The nanobody (VHH) covered a mostly helical surface of the plasmid stabilization system protein ParE from Chryseobacterium, along with the adjoining strand near the target's N-terminus. On this surface, aromatic and aliphatic side chains lay among lysines, an arginine and an aspartate.

Target sequence: MKKVVWSVKAQKNYRDNLLYLKEFWTKKEIKKFMKAVDTAVVNISQNPYIGSAYEENIHYRKYLIVEQIYLYYRLTEKDEILLASFWNNYQNPEKLKKFLP

Starting binder sequence: EVQLVESGGGLVQPGGSLRLSCAASGFIFSSYAMSWVRQAPGKGLEWIGRIDTGGSTDYNPSLKSLVTISRDNSKNTLYLQMNSLRAEDTATYYCARDDNLGPDSPPGDLDFLYYWGQGTTVTVSS

This is the structural model for those sequences.
Amino acid sequence: MKKVVWSVKAQKNYRDNLLYLKEFWTKKEIKKFMKAVDTAVVNISQNPYIGSAYEENIHYRKYLIVEQIYLYYRLTEKDEILLASFWNNYQNPEKLKKFLP
Amino acid sequence: EVQLVESGGGLVQPGGSLRLSCAASGFIFSSYAMSWVRQAPGKGLEWIGRIDTGGSTDYNPSLKSLVTISRDNSKNTLYLQMNSLRAEDTATYYCARDDNLGPDSPPGDLDFLYYWGQGTTVTVSS
Repeated sequence: MKKVVWSVKAQKNYRDNLLYLKEFWTKKEIKKFMKAVDTAVVNISQNPYIGSAYEENIHYRKYLIVEQIYLYYRLTEKDEILLASFWNNYQNPEKLKKFLP
Repeated sequence: EVQLVESGGGLVQPGGSLRLSCAASGFIFSSYAMSWVRQAPGKGLEWIGRIDTGGSTDYNPSLKSLVTISRDNSKNTLYLQMNSLRAEDTATYYCARDDNLGPDSPPGDLDFLYYWGQGTTVTVSS
């Protein structure tokens, strides 16, 4: 429905998560993560408000991908979805504020 | 679910040209890089090239003069143009979604190719 644009940071975060998962997870589990991302992007494109509001900046919303990994995104002035970051909840939340564009 | 379907293979004479297509569905096509890979009979996989989300291409240096990769995001379709074909270009040609995203990602890492098509066969013969 809405056009989806991936930030450079979101692309890098996605790749880094795949590299991390390859160290510890089977190919089946990695495909589960990839499918969860695909589903999330489709769901967000159809309903941009499906994620929860991000308390630290209400222009962003977060969507749970798999345990501990959230996709942060927002609706732009062009009425497009900007995927901003894939963020692991164990990381310092102050860093997240700095990484969101 | 992710689906990739190659088409356009067949018999072609040496020196000829052929354009392969890959129809994608089950994911947001414009969000992912795409790669072409081939396998000649009895040989291993050979990465041909990749096109990223912004349309930038990287090619296997040994094949760069023979191939051009393009994409049409409005049609969810990836293309491989091959020219000046030789008998050694006889192979099954696969398209694959390339999950190695980002501008600094090194091309040609087959470990990031989790979703593949069934392949289309190209035979270069008189």

All structures and binding outcomes described here were predicted computationally, not measured. Numbering is sequential along each chain and follows no antibody scheme.

In the starting model, binder I28 in CDR1 rested on target V41 and V42, while S31 and Y32 hydrogen-bonded to target W6 and D38, respectively. T53 in CDR2 bonded to target Q11. In CDR3, R97 and D104 formed salt bridges with target D38 and K12, and D99 and N100 bonded to target Y14 and R15. Binder L101, P103, F112, Y114 and Y115 supplied nonpolar contacts. Each trial was made from, and compared with, the best design so far, termed the incumbent.

Trial 1 introduced Y114F, and computationally this binder bound less well than the incumbent. Binder Y114 had lain against target K27, I30, K31 and M34. The phenylalanine kept I30 and M34 but exchanged K27 and K31 for K22, while binder Y115 picked up target K31. Since only a hydroxyl was removed, that group may have helped seat the ring among the lysines.

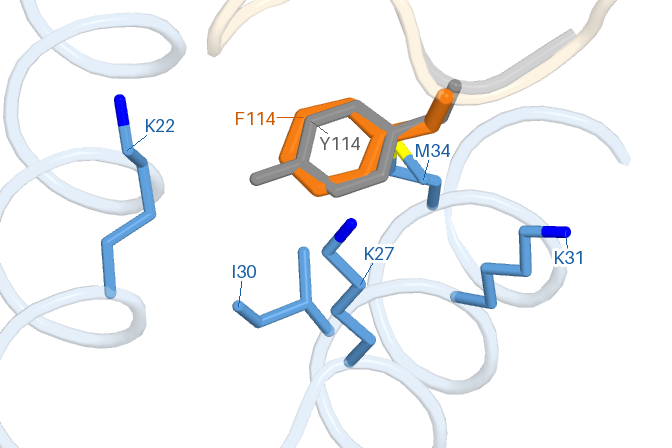
Y114F is shown with the old side chain in gray, the new one in orange, and target K22, K27, I30, K31 and M34 in blue. These views use one predicted model apiece and draw its polar contacts as dashes; the description keeps to bonds found in a majority of the models.

In trial 2, the predicted effect of I28R, Y32T, N100H and F112W on binding was strongly negative. The variant could not be placed reliably on the target, so its contacts were unknown. The mutations put a charge where binder I28 had met valines, shortened the partner of target D38, altered a partner of target R15 and enlarged the ring over target L18 and L19. Any of these could have contributed.

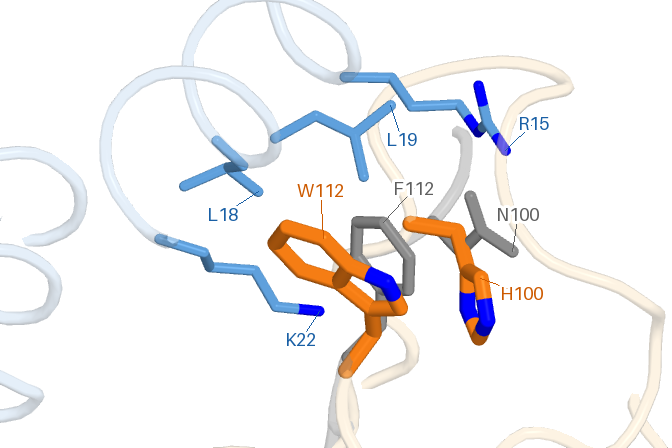
F112W and N100H are shown near target R15, L18, L19 and K22, with the variant laid onto the earlier design's pose.

With Y114E introduced in trial 3, the modelled affinity fell sharply. No dependable binding geometry emerged. Although the nearby target lysines might seem to invite a carboxylate, the result suggested that this position needed a ring to cover target I30, M34 and the aliphatic stems of those lysines.

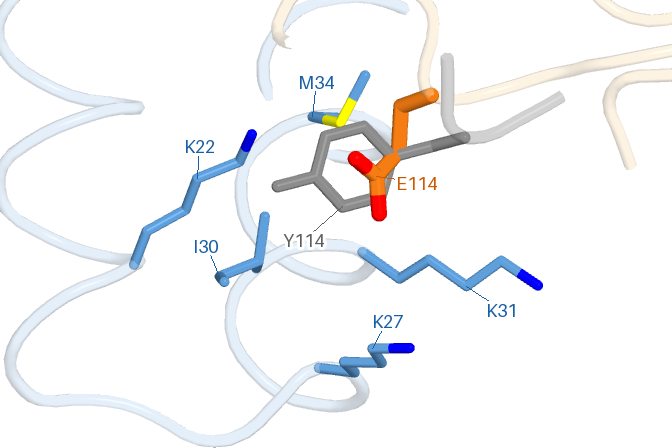
Y114E is shown with target K22, K27, I30, K31 and M34.

In trial 4, the variant carrying Y32N and Y114E was predicted to bind far less tightly than the incumbent. Its placement was again uncertain. Asparagine probably lacked the reach and surface with which binder Y32 had engaged target D38 and Y14, but Y114E alone had already caused a large loss, so the cost of Y32N could not be judged.

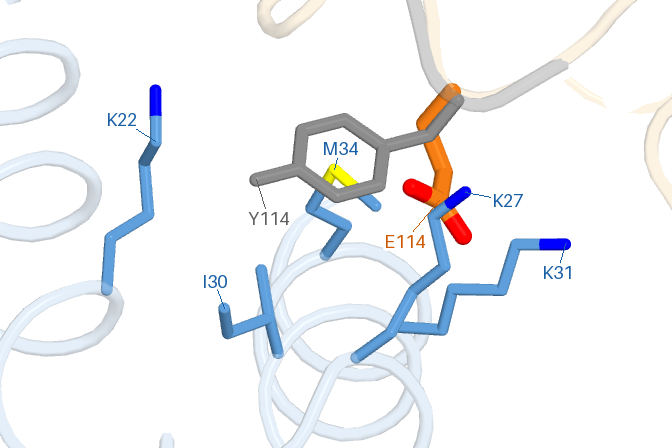
Y114E is shown near target K22, K27, I30, K31 and M34, with the variant superposed on the earlier design's pose.

Trial 5 combined D99L, L101P, P103G and S105G, which rendered the modelled binder much less adherent to the target. The model settled on no clear arrangement. Leucine could not reproduce the side-chain hydrogen bond from binder D99 to target Y14, and proline replaced the leucine that had nestled against target W6, Q11 and Y14. The glycines may also have loosened CDR3, but these effects were not separable.

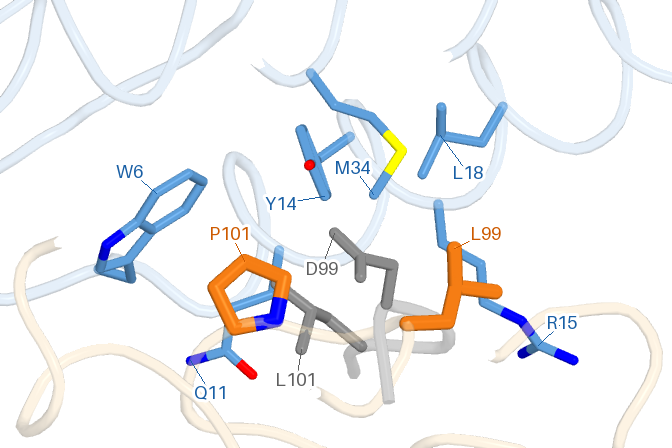
D99L and L101P are shown with target W6, Q11, Y14, R15, L18 and M34.

In trial 6, the binder carrying I28E was computed to bind less favorably than the incumbent. The isoleucine had covered target V41 and V42, whereas the glutamate retained only V41. A carboxylate is costly to strip of water, and these valines presumably offered nothing in compensation.

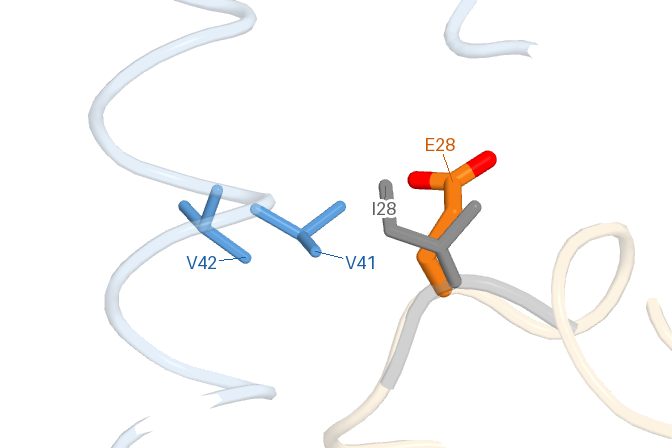
I28E is shown beside target V41 and V42.

In trial 7, the predicted effect of S105A on binding was positive. Binder S105 had only grazed target R15, but the alanine settled against it. A methyl group may have suited the hydrocarbon portion of the arginine better than a hydroxyl-bearing side chain did. This variant replaced the starting design as the incumbent.

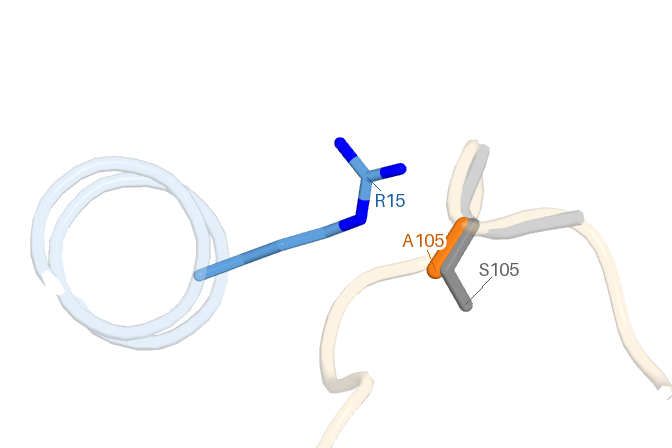
S105A is shown beside target R15.

With T53F and N100W introduced in trial 8, the computed affinity fell. F53 leaned on target Q11, which T53 had scarcely reached in the incumbent. W100 lay against target R15 and L19 but gave up the asparagine's hydrogen bond to R15. Elsewhere, the binder L101 backbone bonded to R15 and binder D111 met target K22, while binder P103 lost target V8 and binder A105 and F112 lost R15. The bulky indole appeared to have rearranged the loop's contacts around the arginine.

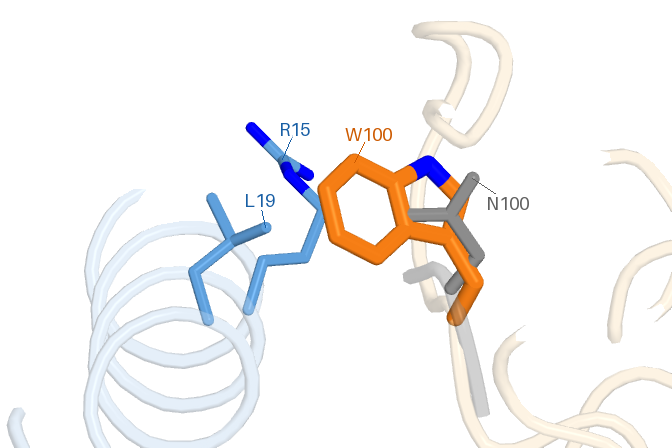
N100W is shown with target R15 and L19.

Trial 9 tested N100W alone, and the complex was predicted to be far less tight than that of the incumbent. The hydrogen bond to target R15 again gave way to packing, and binder P103, A105 and F112 lost the same contacts as before. A new salt bridge from binder D111 to target K22 did not make up the difference. The milder loss in trial 8 suggested that T53F had been helpful there.

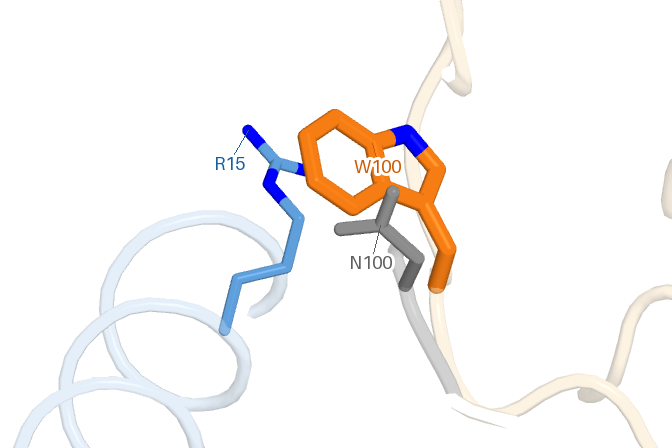
N100W is shown beside target R15.

In trial 10, D99E and N100W together weakened the binder's predicted hold on the target. E99 preserved the hydrogen bond to target Y14 and the contact with M34, and its packing shifted from Y14 to L18. The losses that had accompanied W100 recurred, as did the L101 backbone bond and the D111 salt bridge. The decline was smaller than with N100W alone, so the longer acid may have partly compensated.

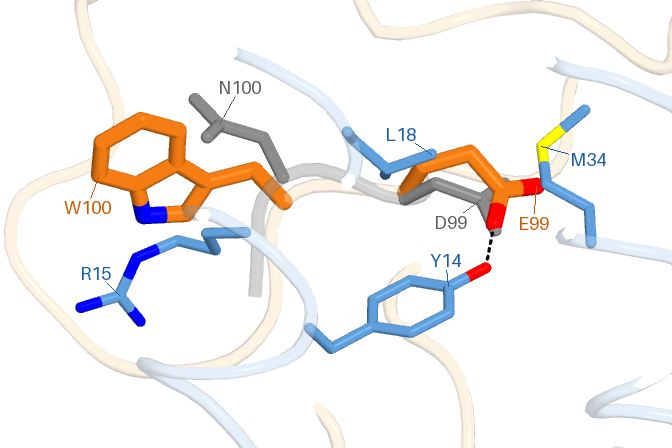
D99E and N100W are shown with target Y14, R15, L18 and M34.

Trial 11 introduced I28L and T53F, and computationally the binder bound more favorably than the incumbent. L28 kept target V41 and exchanged V42 for V4, while F53 covered target W6 and Q11. Binder S31 traded its earlier W6 contacts for a hydrogen bond to the target V4 backbone and another from its own backbone to W6, and binder Y32 also came against W6. The gain plausibly reflected a closer fit along the target's strand, although neither mutation was tested alone. Both were carried forward with S105A.

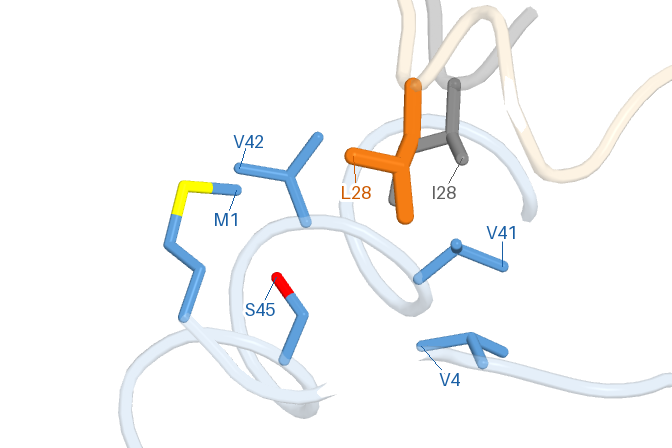
I28L is shown with target M1, V4, V41, V42 and S45.

In trial 12, the modelled effect of D99E, N100W, P103S and D109N on binding was positive. E99 again bonded to target Y14 and touched L18 and M34. W100 lay along target R15 and now hydrogen-bonded to it through its backbone. Neither S103 nor N109 made a lasting target contact, and the contacts of binder P103 with V8, L101 with Q11 and A105 with R15 disappeared.

Unlike in the earlier W100 variants, binder F112 stayed on target R15. Removing the proline or the charge at 109 may have let CDR3 accommodate the indole, but L28 and F53 had also arrived since trial 10, so the cause of the reversal remained open. All four mutations entered the incumbent.

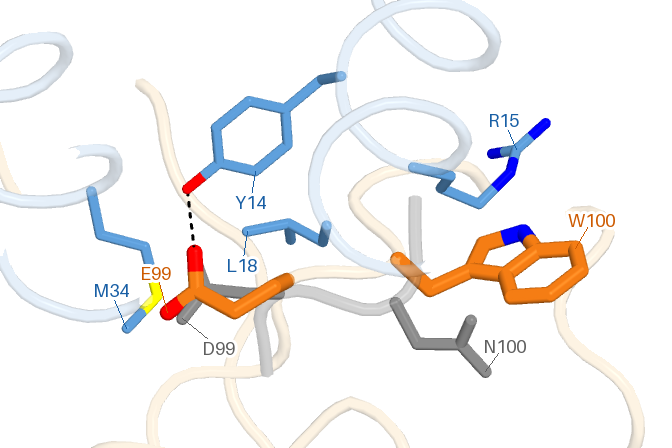
D99E and N100W are shown alongside target Y14, R15, L18 and M34.

With F27R introduced in trial 13, the predicted affinity dropped steeply. Binder F27 had only brushed target D38, and the arginine reached target M1 instead. Binder L28 shifted from target V4 to D38 and V42, and S31 lost its bond to the V4 backbone. F27 therefore seemed to matter indirectly, perhaps by holding CDR1 in a shape that matched the strand.

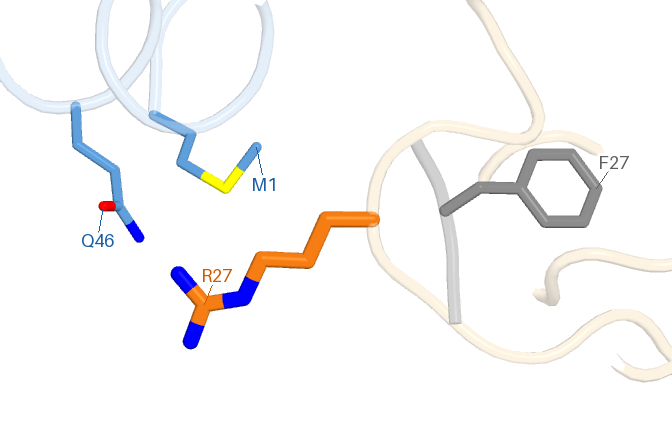
F27R is shown near target M1 and Q46, with the old binder laid onto the new pose.

In trial 14, the variant carrying F53T and S103G was predicted to bind less tightly than the incumbent. Restoring threonine removed this position's contacts with target W6 and Q11, whereas residue 103 had no stable target contact in either form. Loss of the aromatic ring was the simpler explanation and agreed with trials 8 and 11, though added flexibility from glycine could not be excluded.

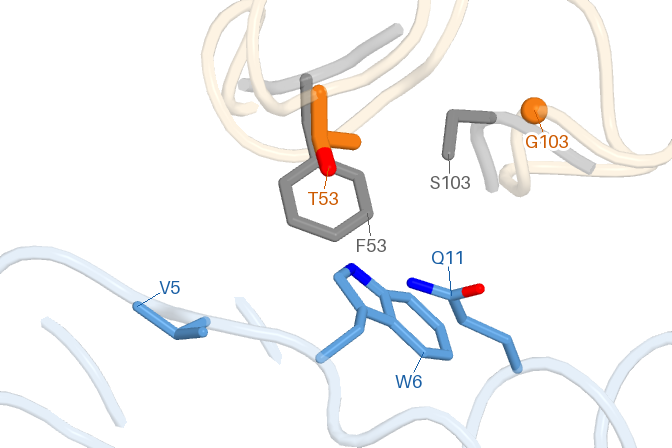
F53T and S103G are shown with target V5, W6 and Q11.

Trial 15 combined W100L, L101P, D104G and F112G, which left the binder with a much weaker predicted grip. No trustworthy complex was obtained. Binder W100, L101 and F112 had together covered target W6, Y14, R15, L18 and L19, while D104 had only skimmed R15. Lost nonpolar surface and a disturbed loop backbone were both plausible causes.

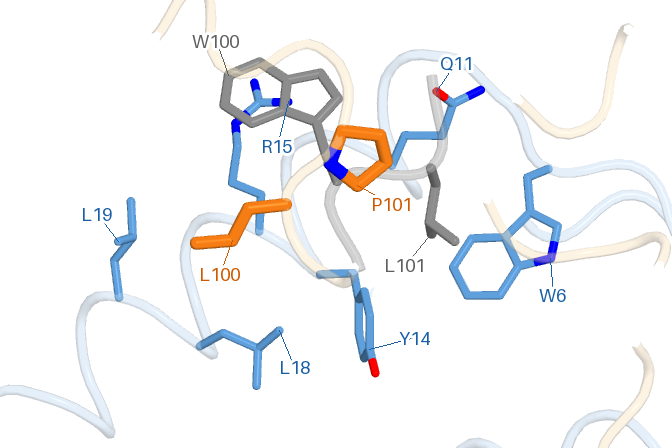
W100L and L101P are shown with target W6, Q11, Y14, R15, L18 and L19.

In trial 16, the binder carrying Y32W, F53Y, W100F and F112M was computed to bind less well than the incumbent. W32 contacted target W6, Y14 and V37 but forfeited the hydrogen bond to D38. F100 stayed on target R15 without the backbone bond, and M112 kept R15 and L18 but missed L19. Y53 added hydrogen bonds to target Q11 and the W6 backbone, and binder L101 regained Q11. The new contacts apparently did not offset the losses, although no single mutation could be blamed.

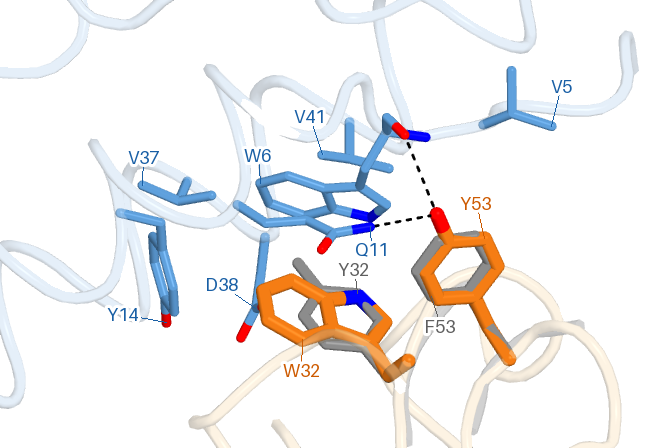
Y32W and F53Y are shown with target V5, W6, Q11, Y14, V37, D38 and V41.

In trial 17, the predicted effect of R97D and L101I on binding was strongly negative. The variant's position on the target was unresolved. R97D replaced the salt-bridge partner of target D38 with a like charge, making repulsion a likely contributor. The β-branched isoleucine may also have fitted less well against target W6 and Y14.

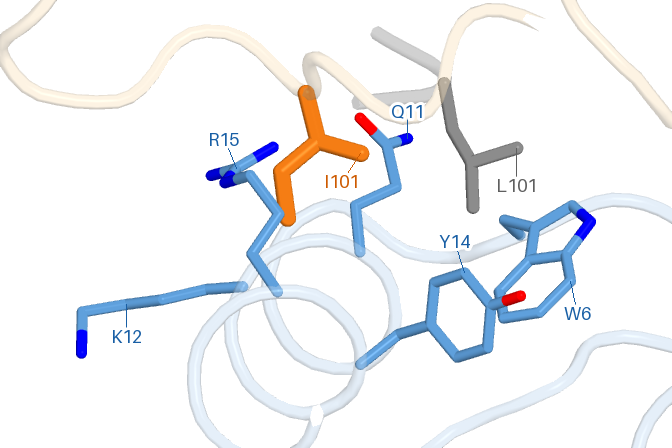
L101I is shown near target W6, Q11, K12, Y14 and R15, with the variant laid onto the earlier design's pose.

The best design overall was that of trial 12, which carried I28L, T53F, D99E, N100W, P103S, S105A and D109N. It was predicted to bind far better than the starting design, and its interface was modelled with confidence.

Final binder sequence: EVQLVESGGGLVQPGGSLRLSCAASGFLFSSYAMSWVRQAPGKGLEWIGRIDFGGSTDYNPSLKSLVTISRDNSKNTLYLQMNSLRAEDTATYYCARDEWLGSDAPPGNLDFLYYWGQGTTVTVSS

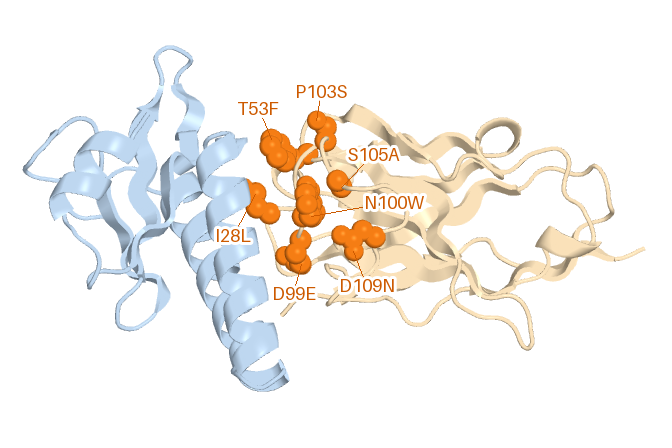
The final complex is shown with the target in pale blue, the binder in pale orange and the side chains that differ from the start as orange spheres.

Taken together, the predictions favored a binder that covered both the target's strand and its helices with nonpolar side chains while satisfying target D38, Y14 and R15. Toward the strand, this meant an aliphatic residue at binder position 28 for target V4 and V41, S31 for hydrogen bonds to V4 and W6, phenylalanine at 53 over W6 and Q11, and leucine at 101 against W6 and Y14. Target D38 was served by binder R97 and Y32. Along the helices, the favored design had an acid at binder 99 bonding to target Y14, F112 spanning R15, L18 and L19, and tyrosines at 114 and 115 around I30, K31 and M34. Alanine was preferred to serine at binder 105, although its contact with R15 did not persist.

The predictions disfavored glutamate at binder 28 or 114, removal of the Y114 hydroxyl, and arginine in place of F27, despite that residue's minimal contact. Combinations that reversed the charge at 97, or placed proline at 101 with glycines elsewhere in CDR3, also fared very poorly. Tryptophan at 100 depended on its context: it was strongly disfavored alone and was accepted only in a design where binder F112 remained against target R15.